Mutations of a nanobody directed at a DUF5615 domain-containing protein

Target, the DUF5615 domain-containing protein (possibly a single domain of it): MKLFADESIDLPIVENLRKDGHFVLYVAEMEPGIQDNEVLKRANKENAVLLTADKDFGELIFRQGLFSQGIILIRLKGLSPKLKGEIVSRVIQKHSSEIRRVFTVITPSIIRIRK

Starting nanobody, numbered sequentially along the chain: QVQLVESGGGLVQAGGSLRLSCAASGRTSSIGTMGWFRQAQGKEREFVATIIWSTGTTYYTNSVKGRFTISRDDATNTVYLQMNSLKPEDTAIYYCAADEWVIYSDNPGPEDFEYWGQGTQVTVSS

Backbone model:
């Protein structure tokens, strides 16, 4: 899966996704500090699923219908970076056919998908 | 709007069986998840079982695993709860619930569901 991770995503999550064979573009490696609207424009231009831990940003994009390939919002605050990476990689791998062009929310106990 | 109507509740002896039905009407094409919660007198509404509409994936609370089965009939937009080996502890008002989100969880809360039926009483006598 092609993913575009904003700066809110921890590096171990990006590393685990790359180990699983995903193509991950990561803002912190490219242009740290770019504005939210530019993050969205870049994700859409790359035809990538946006990966963010920023609840307000993710919900705004969803509400406005501004995503083309989908949004994954992670709500895993408080977990170790290693465990966050394991959870996110497992969810994407298990549900890869369902999470494109939709809004997905990942918490420790629940996965919510809105079509 | 989605409207949910339950049926099939009643009085049954311990060890017996009941089948609950919940018919959905209105904007049913938007339903991602349906299921059942129950509320015993003096207790909070608790999760029983859910089914993801598109995939048929099911979840159950631990106390009903092996005894209850949730199923769906896509043609009639109806979800069923087959309740076998009923115990007095299963006595409660059973509520049908539905939501537009596809919810993968083995312990969802009532706050995860927007639409609710009015409930049907299940009473299991000893």
């Amino acid at each position: 899966m092609k993913l575009f991770a904003d700066e809110s995503i921890d590096l171990p999550i990006v590393e685990n996704l790359r180990k699983d064979g995903h193509f991950v573009l990561y803002v912190a490696e490219m242009e740290p500090g770019i504005q939210d609207n530019e993050v969205l424009k870049r994700a859409n231009k790359e035809n990538a699923v946006l990966l963010t831990a920023d609840k307000d940003f993710g919900e705004l994009i969803f509400r406005q219908g501004l995503f083309s390939q989908g949004i994954i919002l992670i709500r895993l605050k408080g977990l170790s970076p290693k465990l966050k990476g394991e959870i996110v990689s497992r969810v994407i791998q298990k549900h890869s056919s369902e999470i494109r062009r939709v809004f997905t929310v990942i918490t420790p106990s629940i996965i919510r998908i809105r079509k | 709007q989605v409207q949910l109507v339950e049926s099939g509740g009643g009085l049954v002896q311990a060890g017996g069986s009941l089948r609950l039905s919940c018919a959905a009407s209105g904007r049913t094409s938007s339903i991602g998840t349906m299921g059942w919660f129950r509320q015993a007198q003096g207790k909070e509404r608790e999760f029983v079982a859910t089914i993801i509409w598109s995939t048929g994936t099911t979840y159950y609370t631990n106390s009903v695993k092996g005894r209850f089965t949730i199923s769906r009939d896509d043609a009639t937009n109806t979800v069923y709860l087959q309740m076998n080996s009923l115990k007095p502890e299963d006595t409660a008002i059973y509520y049908c619930a539905a939501d537009e989100w596809v919810i993968y969880s083995d312990n969802p809360g009532p706050e995860d569901f927007e639409y609710w039926g009015q409930g049907t009483q299940v009473t299991v006598s000893s």

All structures and outcomes here come from computational prediction, and none from an assay.

1. Mutating Trp101 to Lys and Tyr104 to Ile in the binder's CDR3 gives a mutant that ranks worse than the starting design. Trp101 originally packs against the target's Phe103, Val105, Arg112, Ile113 and Arg114. Tyr104 lies against target His95, Glu98 and Ile113, and hydrogen-bonds to Glu98 and, backbone to backbone, to Ile111. The mutant cannot be placed reliably, perhaps because two broad aromatic surfaces disappear together.

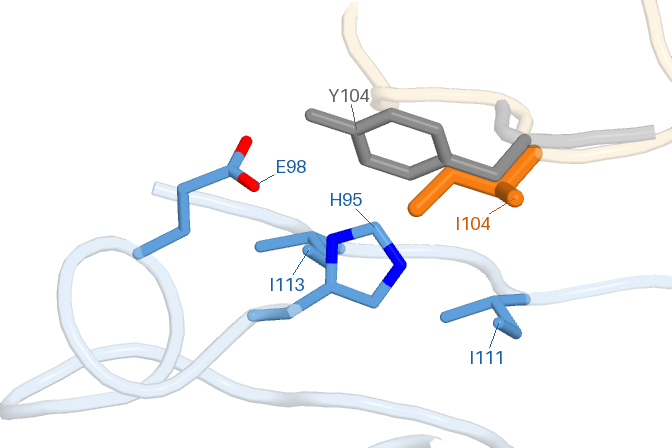
Tyr104 to Ile, overlaid on the earlier design's pose near target His95, Glu98, Ile111 and Ile113, with the old side chain gray, the new one orange and target residues blue. The close-ups each come from a single predicted structure, whose polar contacts are dashed; a bond that most other predictions lack is treated as absent in the text.

2. With CDR3 Pro108 mutated to Leu, the modelled interface improves, and this mutant becomes the best design so far. Neither residue touches the target consistently, so contacts do not explain the gain. Removing proline's backbone constraint may let the loop settle differently.

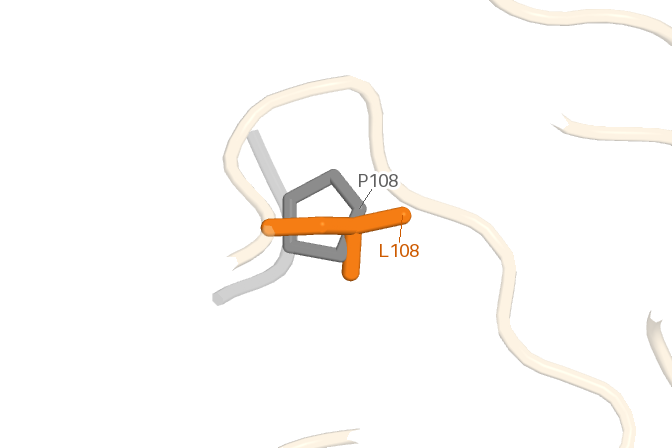
Pro108 to Leu, with no target residue near enough to be drawn.

3. The mutant combining Val102 to Ile and Ser105 to Asn, both in CDR3, ranks far worse and is set aside. Val102 pairs its backbone with that of target Ile113, while Ser105 rests on target Ile110. No dependable pose emerges after the change, and this comparison alone cannot say which mutation is responsible.

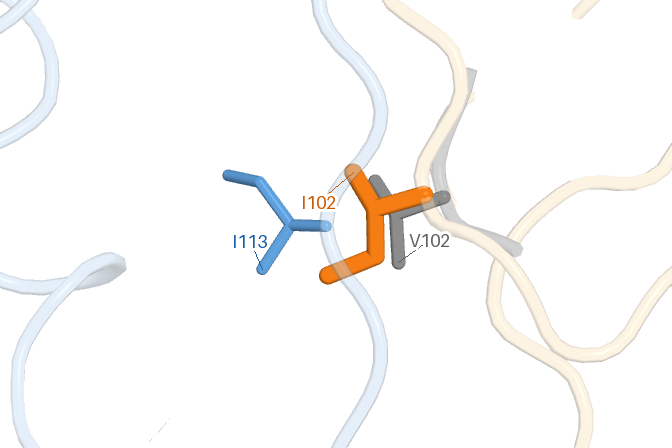
Val102 to Ile beside target Ile113.

4. When Val102 to Ile is paired with Asn107 to Gln, also in CDR3, the design ranks better, and both mutations are kept. Ile102 preserves the backbone hydrogen bond to target Ile113 and, being one carbon larger, now packs against that hydrophobic residue too. Asn107 only grazes target Ile110, and Gln107 is similarly marginal beside Ser109 and Ile110. Neither mutation can be credited alone, but the tolerance of Ile102 points to Asn105 as the likelier problem in the previous mutant.

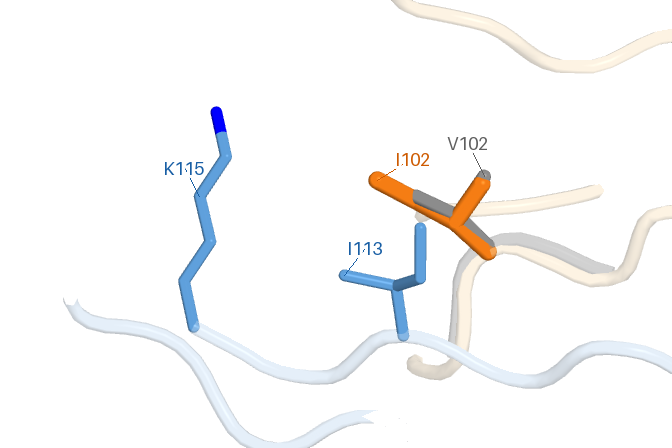
Val102 to Ile with target Ile113 and Lys115.

5. Two CDR3 mutations, Glu100 to Gly and Ile103 to Leu, together improve the modelled interface and are carried forward. Glycine gives up the glutamate's packing and salt bridge with target Arg114, so that ion pair appears dispensable. Ile103 only brushes target Ile110, Ile111 and Arg112, whereas Leu103 packs against Arg112, whose long aliphatic stem can suit a hydrophobic partner. The gain could reflect this contact, added flexibility from glycine, or both.

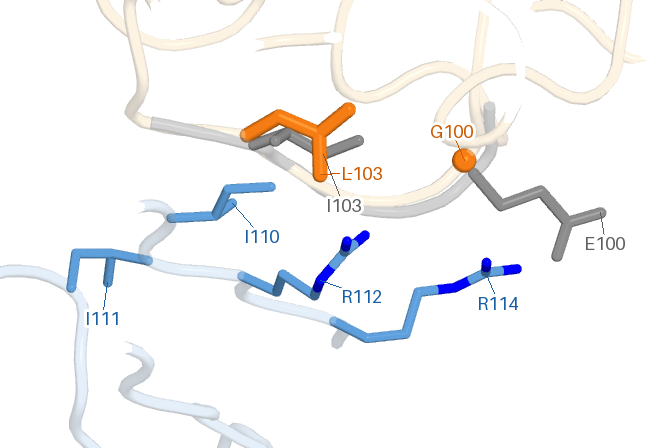
Ile103 to Leu and Glu100 to Gly near target Ile110, Ile111, Arg112 and Arg114.

6. Changing binder Tyr104 to Leu and Ser105 to Gln makes the modelled interface deteriorate sharply. In the best design so far, Tyr104 also packs on target Ile111, and Ser105 hydrogen-bonds to the backbone of target Ser109 while resting on Ile110. The mutant has no trustworthy pose. Leucine cannot reproduce the tyrosine's hydrogen bond to target Glu98, and glutamine may be too long for the serine's site, but the two effects cannot be separated.

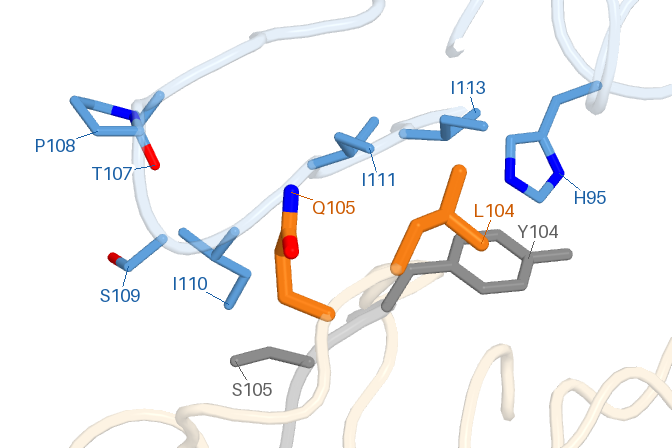
Tyr104 to Leu and Ser105 to Gln among target His95, Ser109, Ile110, Ile111, Ile113 and their neighbours.

7. The single mutation of binder Tyr104 to Arg ranks worse. Arginine forms a salt bridge with target Glu98, still packs on His95 and Glu98, and retains the backbone bond to Ile111. It no longer packs on Ile111 or Ile113, however. Charge complementarity seems not to compensate for losing a ring at this partly hydrophobic site, and tyrosine stays.

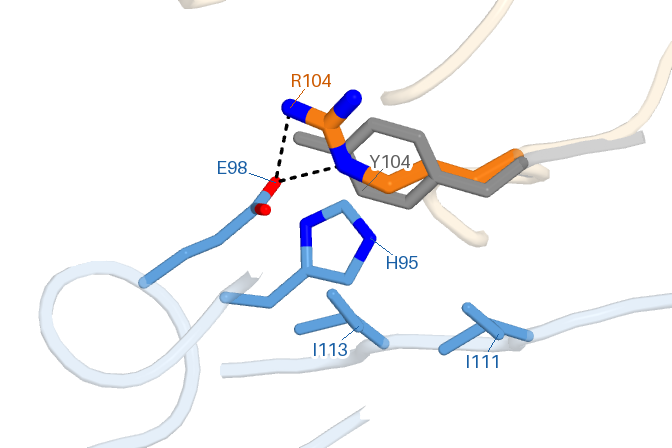
Tyr104 to Arg with target His95, Glu98, Ile111 and Ile113.

8. Mutating binder Gly100 to Phe and Trp101 to Phe yields a design that ranks far worse. Gly100 scarcely reaches target Arg114, while Trp101 spans the strand surface from target Phe103 and Val105 to Arg114. The prediction no longer settles on a pose. The smaller ring at 101 may cover that surface poorly, or the bulk at 100 may disturb the loop.

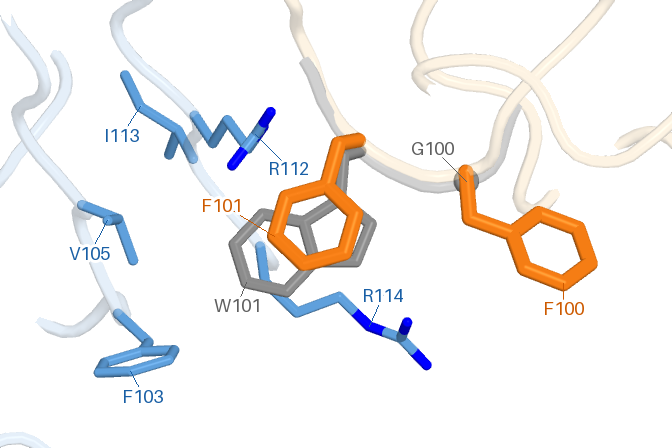
Trp101 to Phe and Gly100 to Phe near target Phe103, Val105, Arg112, Ile113 and Arg114.

9. With Ser105 to Arg and Asp112 to Arg in CDR3, the modelled interface deteriorates greatly. Binder Asp112 forms a salt bridge with target Arg112, so the reversal would bring like charges together. Arginine at 105 also replaces the small hydroxyl side chain beside target Ser109 and Ile110. Either change could account for the mutant's lack of a reliable pose.

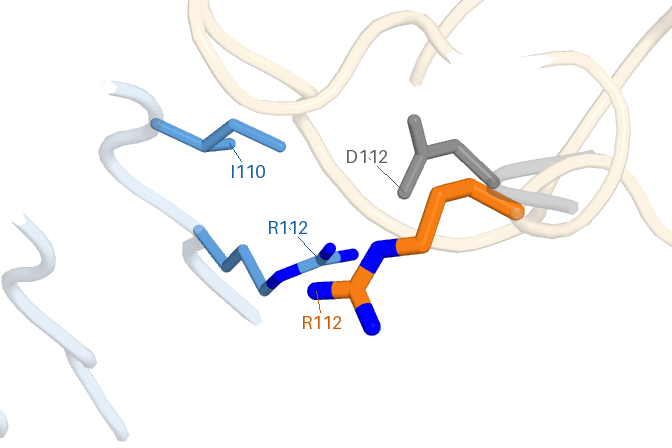
Asp112 to Arg, overlaid on the earlier design's pose, with target Ile110 and Arg112.

10. Binder Tyr104 to Val, made alone, ranks below the best design so far. Valine keeps both the backbone bond and the packing with target Ile111, but loses His95, Glu98 and Ile113. Read alongside the arginine mutant, this suggests that the position needs to engage the target's helical residues, His95 and Glu98, and its strand at once.

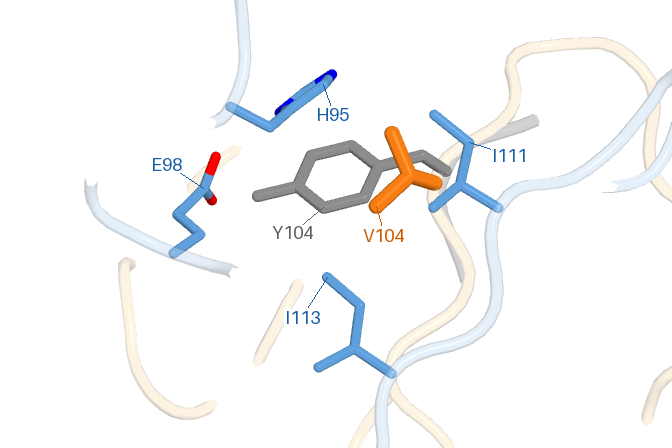
Tyr104 to Val with target His95, Glu98, Ile111 and Ile113.

11. The CDR3 mutant carrying Leu103 to Asn and Leu108 to Phe ranks worse. The polar Asn103 packs on target Ile110 in place of Arg112. Leu108, which by this stage packs on Ile110, gives way to a phenylalanine that hardly reaches it. Binder Asp99 gains a salt bridge with target Arg112, but this apparently does not offset the lost leucine contacts, and both leucines are retained.

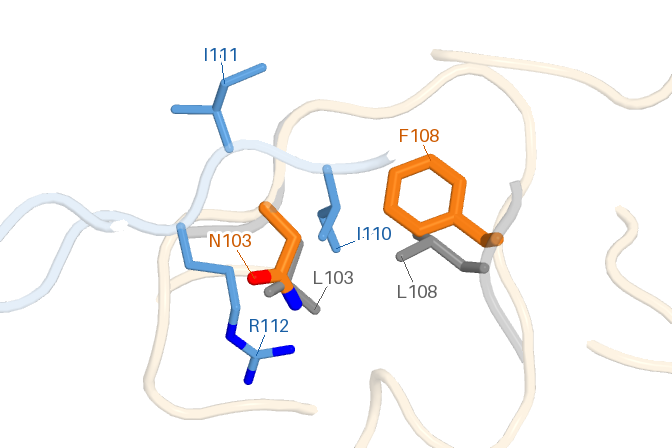
Leu103 to Asn and Leu108 to Phe near target Ile110, Ile111 and Arg112.

12. After the mutation of binder Trp101 to Leu, the modelled interface deteriorates severely. The tryptophan's packing across target Phe103, Val105, Arg112, Ile113 and Arg114 gives way to an uncertain pose. This mutant isolates the position and suggests that hydrophobicity alone is insufficient. The broad indole probably matters because it can cover nonpolar side chains and arginine stems together, which also fits the mutants containing lysine or phenylalanine here.

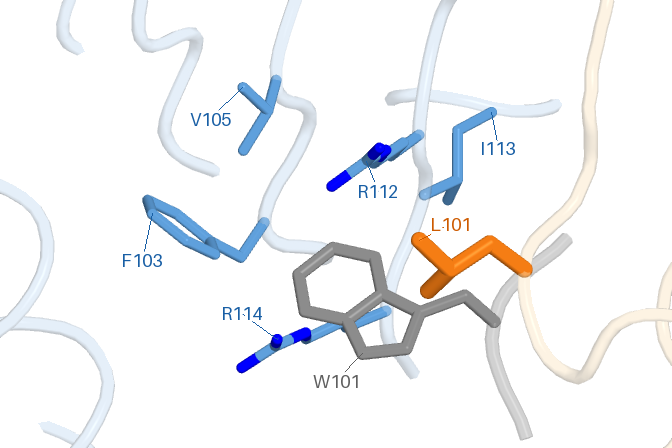
Trp101 to Leu with target Phe103, Val105, Arg112, Ile113 and Arg114.

13. Mutating binder Tyr104 to His ranks better, giving a new best design so far. Histidine keeps the packing on target His95 and Ile111, the hydrogen bond to Glu98 and the backbone bond to Ile111. It no longer packs on Ile113 or Glu98, although Thr55 in the binder's CDR2 now rests against Glu98. A compact polar ring may bridge helix and strand as tyrosine does while allowing CDR2 to approach.

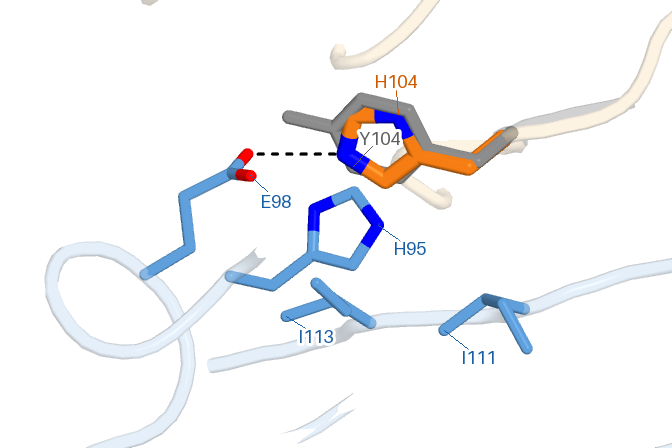
Tyr104 to His with target His95, Glu98, Ile111 and Ile113.

14. The combination of Thr55 to Val in CDR2 and Ser105 to Gly in CDR3 ranks worse and is not kept. Valine packs on target Glu98 as threonine does. Glycine, however, loses the hydrogen bond to the backbone of target Ser109 and makes only glancing contact with Ser109 and Ile110. The missing serine side chain is the likelier cause, though it is not changed in isolation.

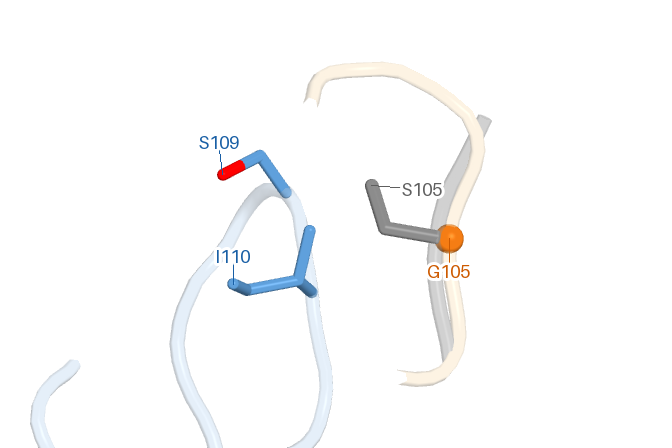
Ser105 to Gly beside target Ser109 and Ile110.

15. Binder Thr55 to Phe leaves the ranking essentially unchanged, so threonine remains. Both side chains pack on target Glu98, and the larger ring finds no additional partner. This CDR2 contact seems fairly indifferent to side-chain size.

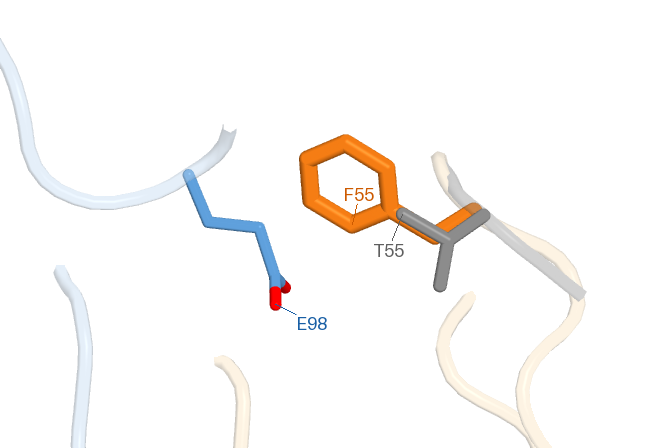
Thr55 to Phe beside target Glu98.

The best design overall is mutant 13, which ranks far better than the starting nanobody and has a confidently predicted interface. It carries Glu100 to Gly, Val102 to Ile, Ile103 to Leu, Tyr104 to His, Asn107 to Gln and Pro108 to Leu.

Final sequence: QVQLVESGGGLVQAGGSLRLSCAASGRTSSIGTMGWFRQAQGKEREFVATIIWSTGTTYYTNSVKGRFTISRDDATNTVYLQMNSLKPEDTAIYYCAADGWILHSDQLGPEDFEYWGQGTQVTVSS

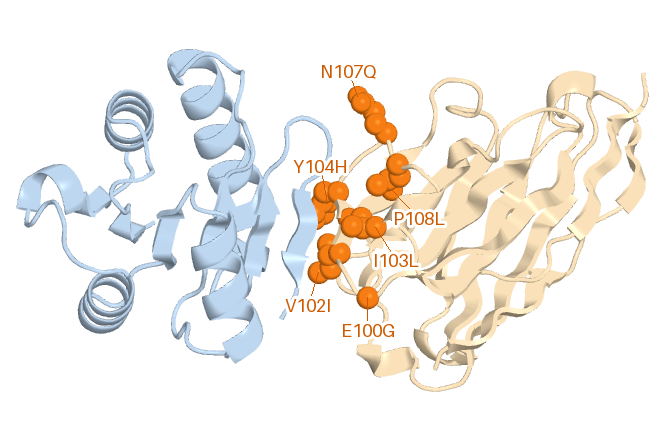
The whole final complex, with the target pale blue, the binder pale orange and the side chains that differ from the start shown as orange spheres.

For this target, the predictions favor a CDR3 that pairs its backbone with target Ile113 and Ile111 through binder positions 102 and 104. They favor tryptophan at 101, over the target's Phe103, Val105 and Arg112 to Arg114, and a polar ring at 104, preferably histidine, that packs on target His95 and Ile111 and hydrogen-bonds to Glu98. The preferred design also has aliphatic side chains at 102, 103 and 108, against target Ile113, Arg112 and Ile110 respectively. Serine at 105 and aspartate at 112 supply polar contacts to the target's Ser109 backbone and Arg112, although their importance is inferred only from double mutants.

The predictions disfavor smaller replacements for binder Trp101 and aliphatic residues or arginine at 104. More tentatively, they argue against enlarging or removing the Ser105 side chain and against placing a positive charge opposite target Arg112. New salt bridges do not make up for lost packing in these models.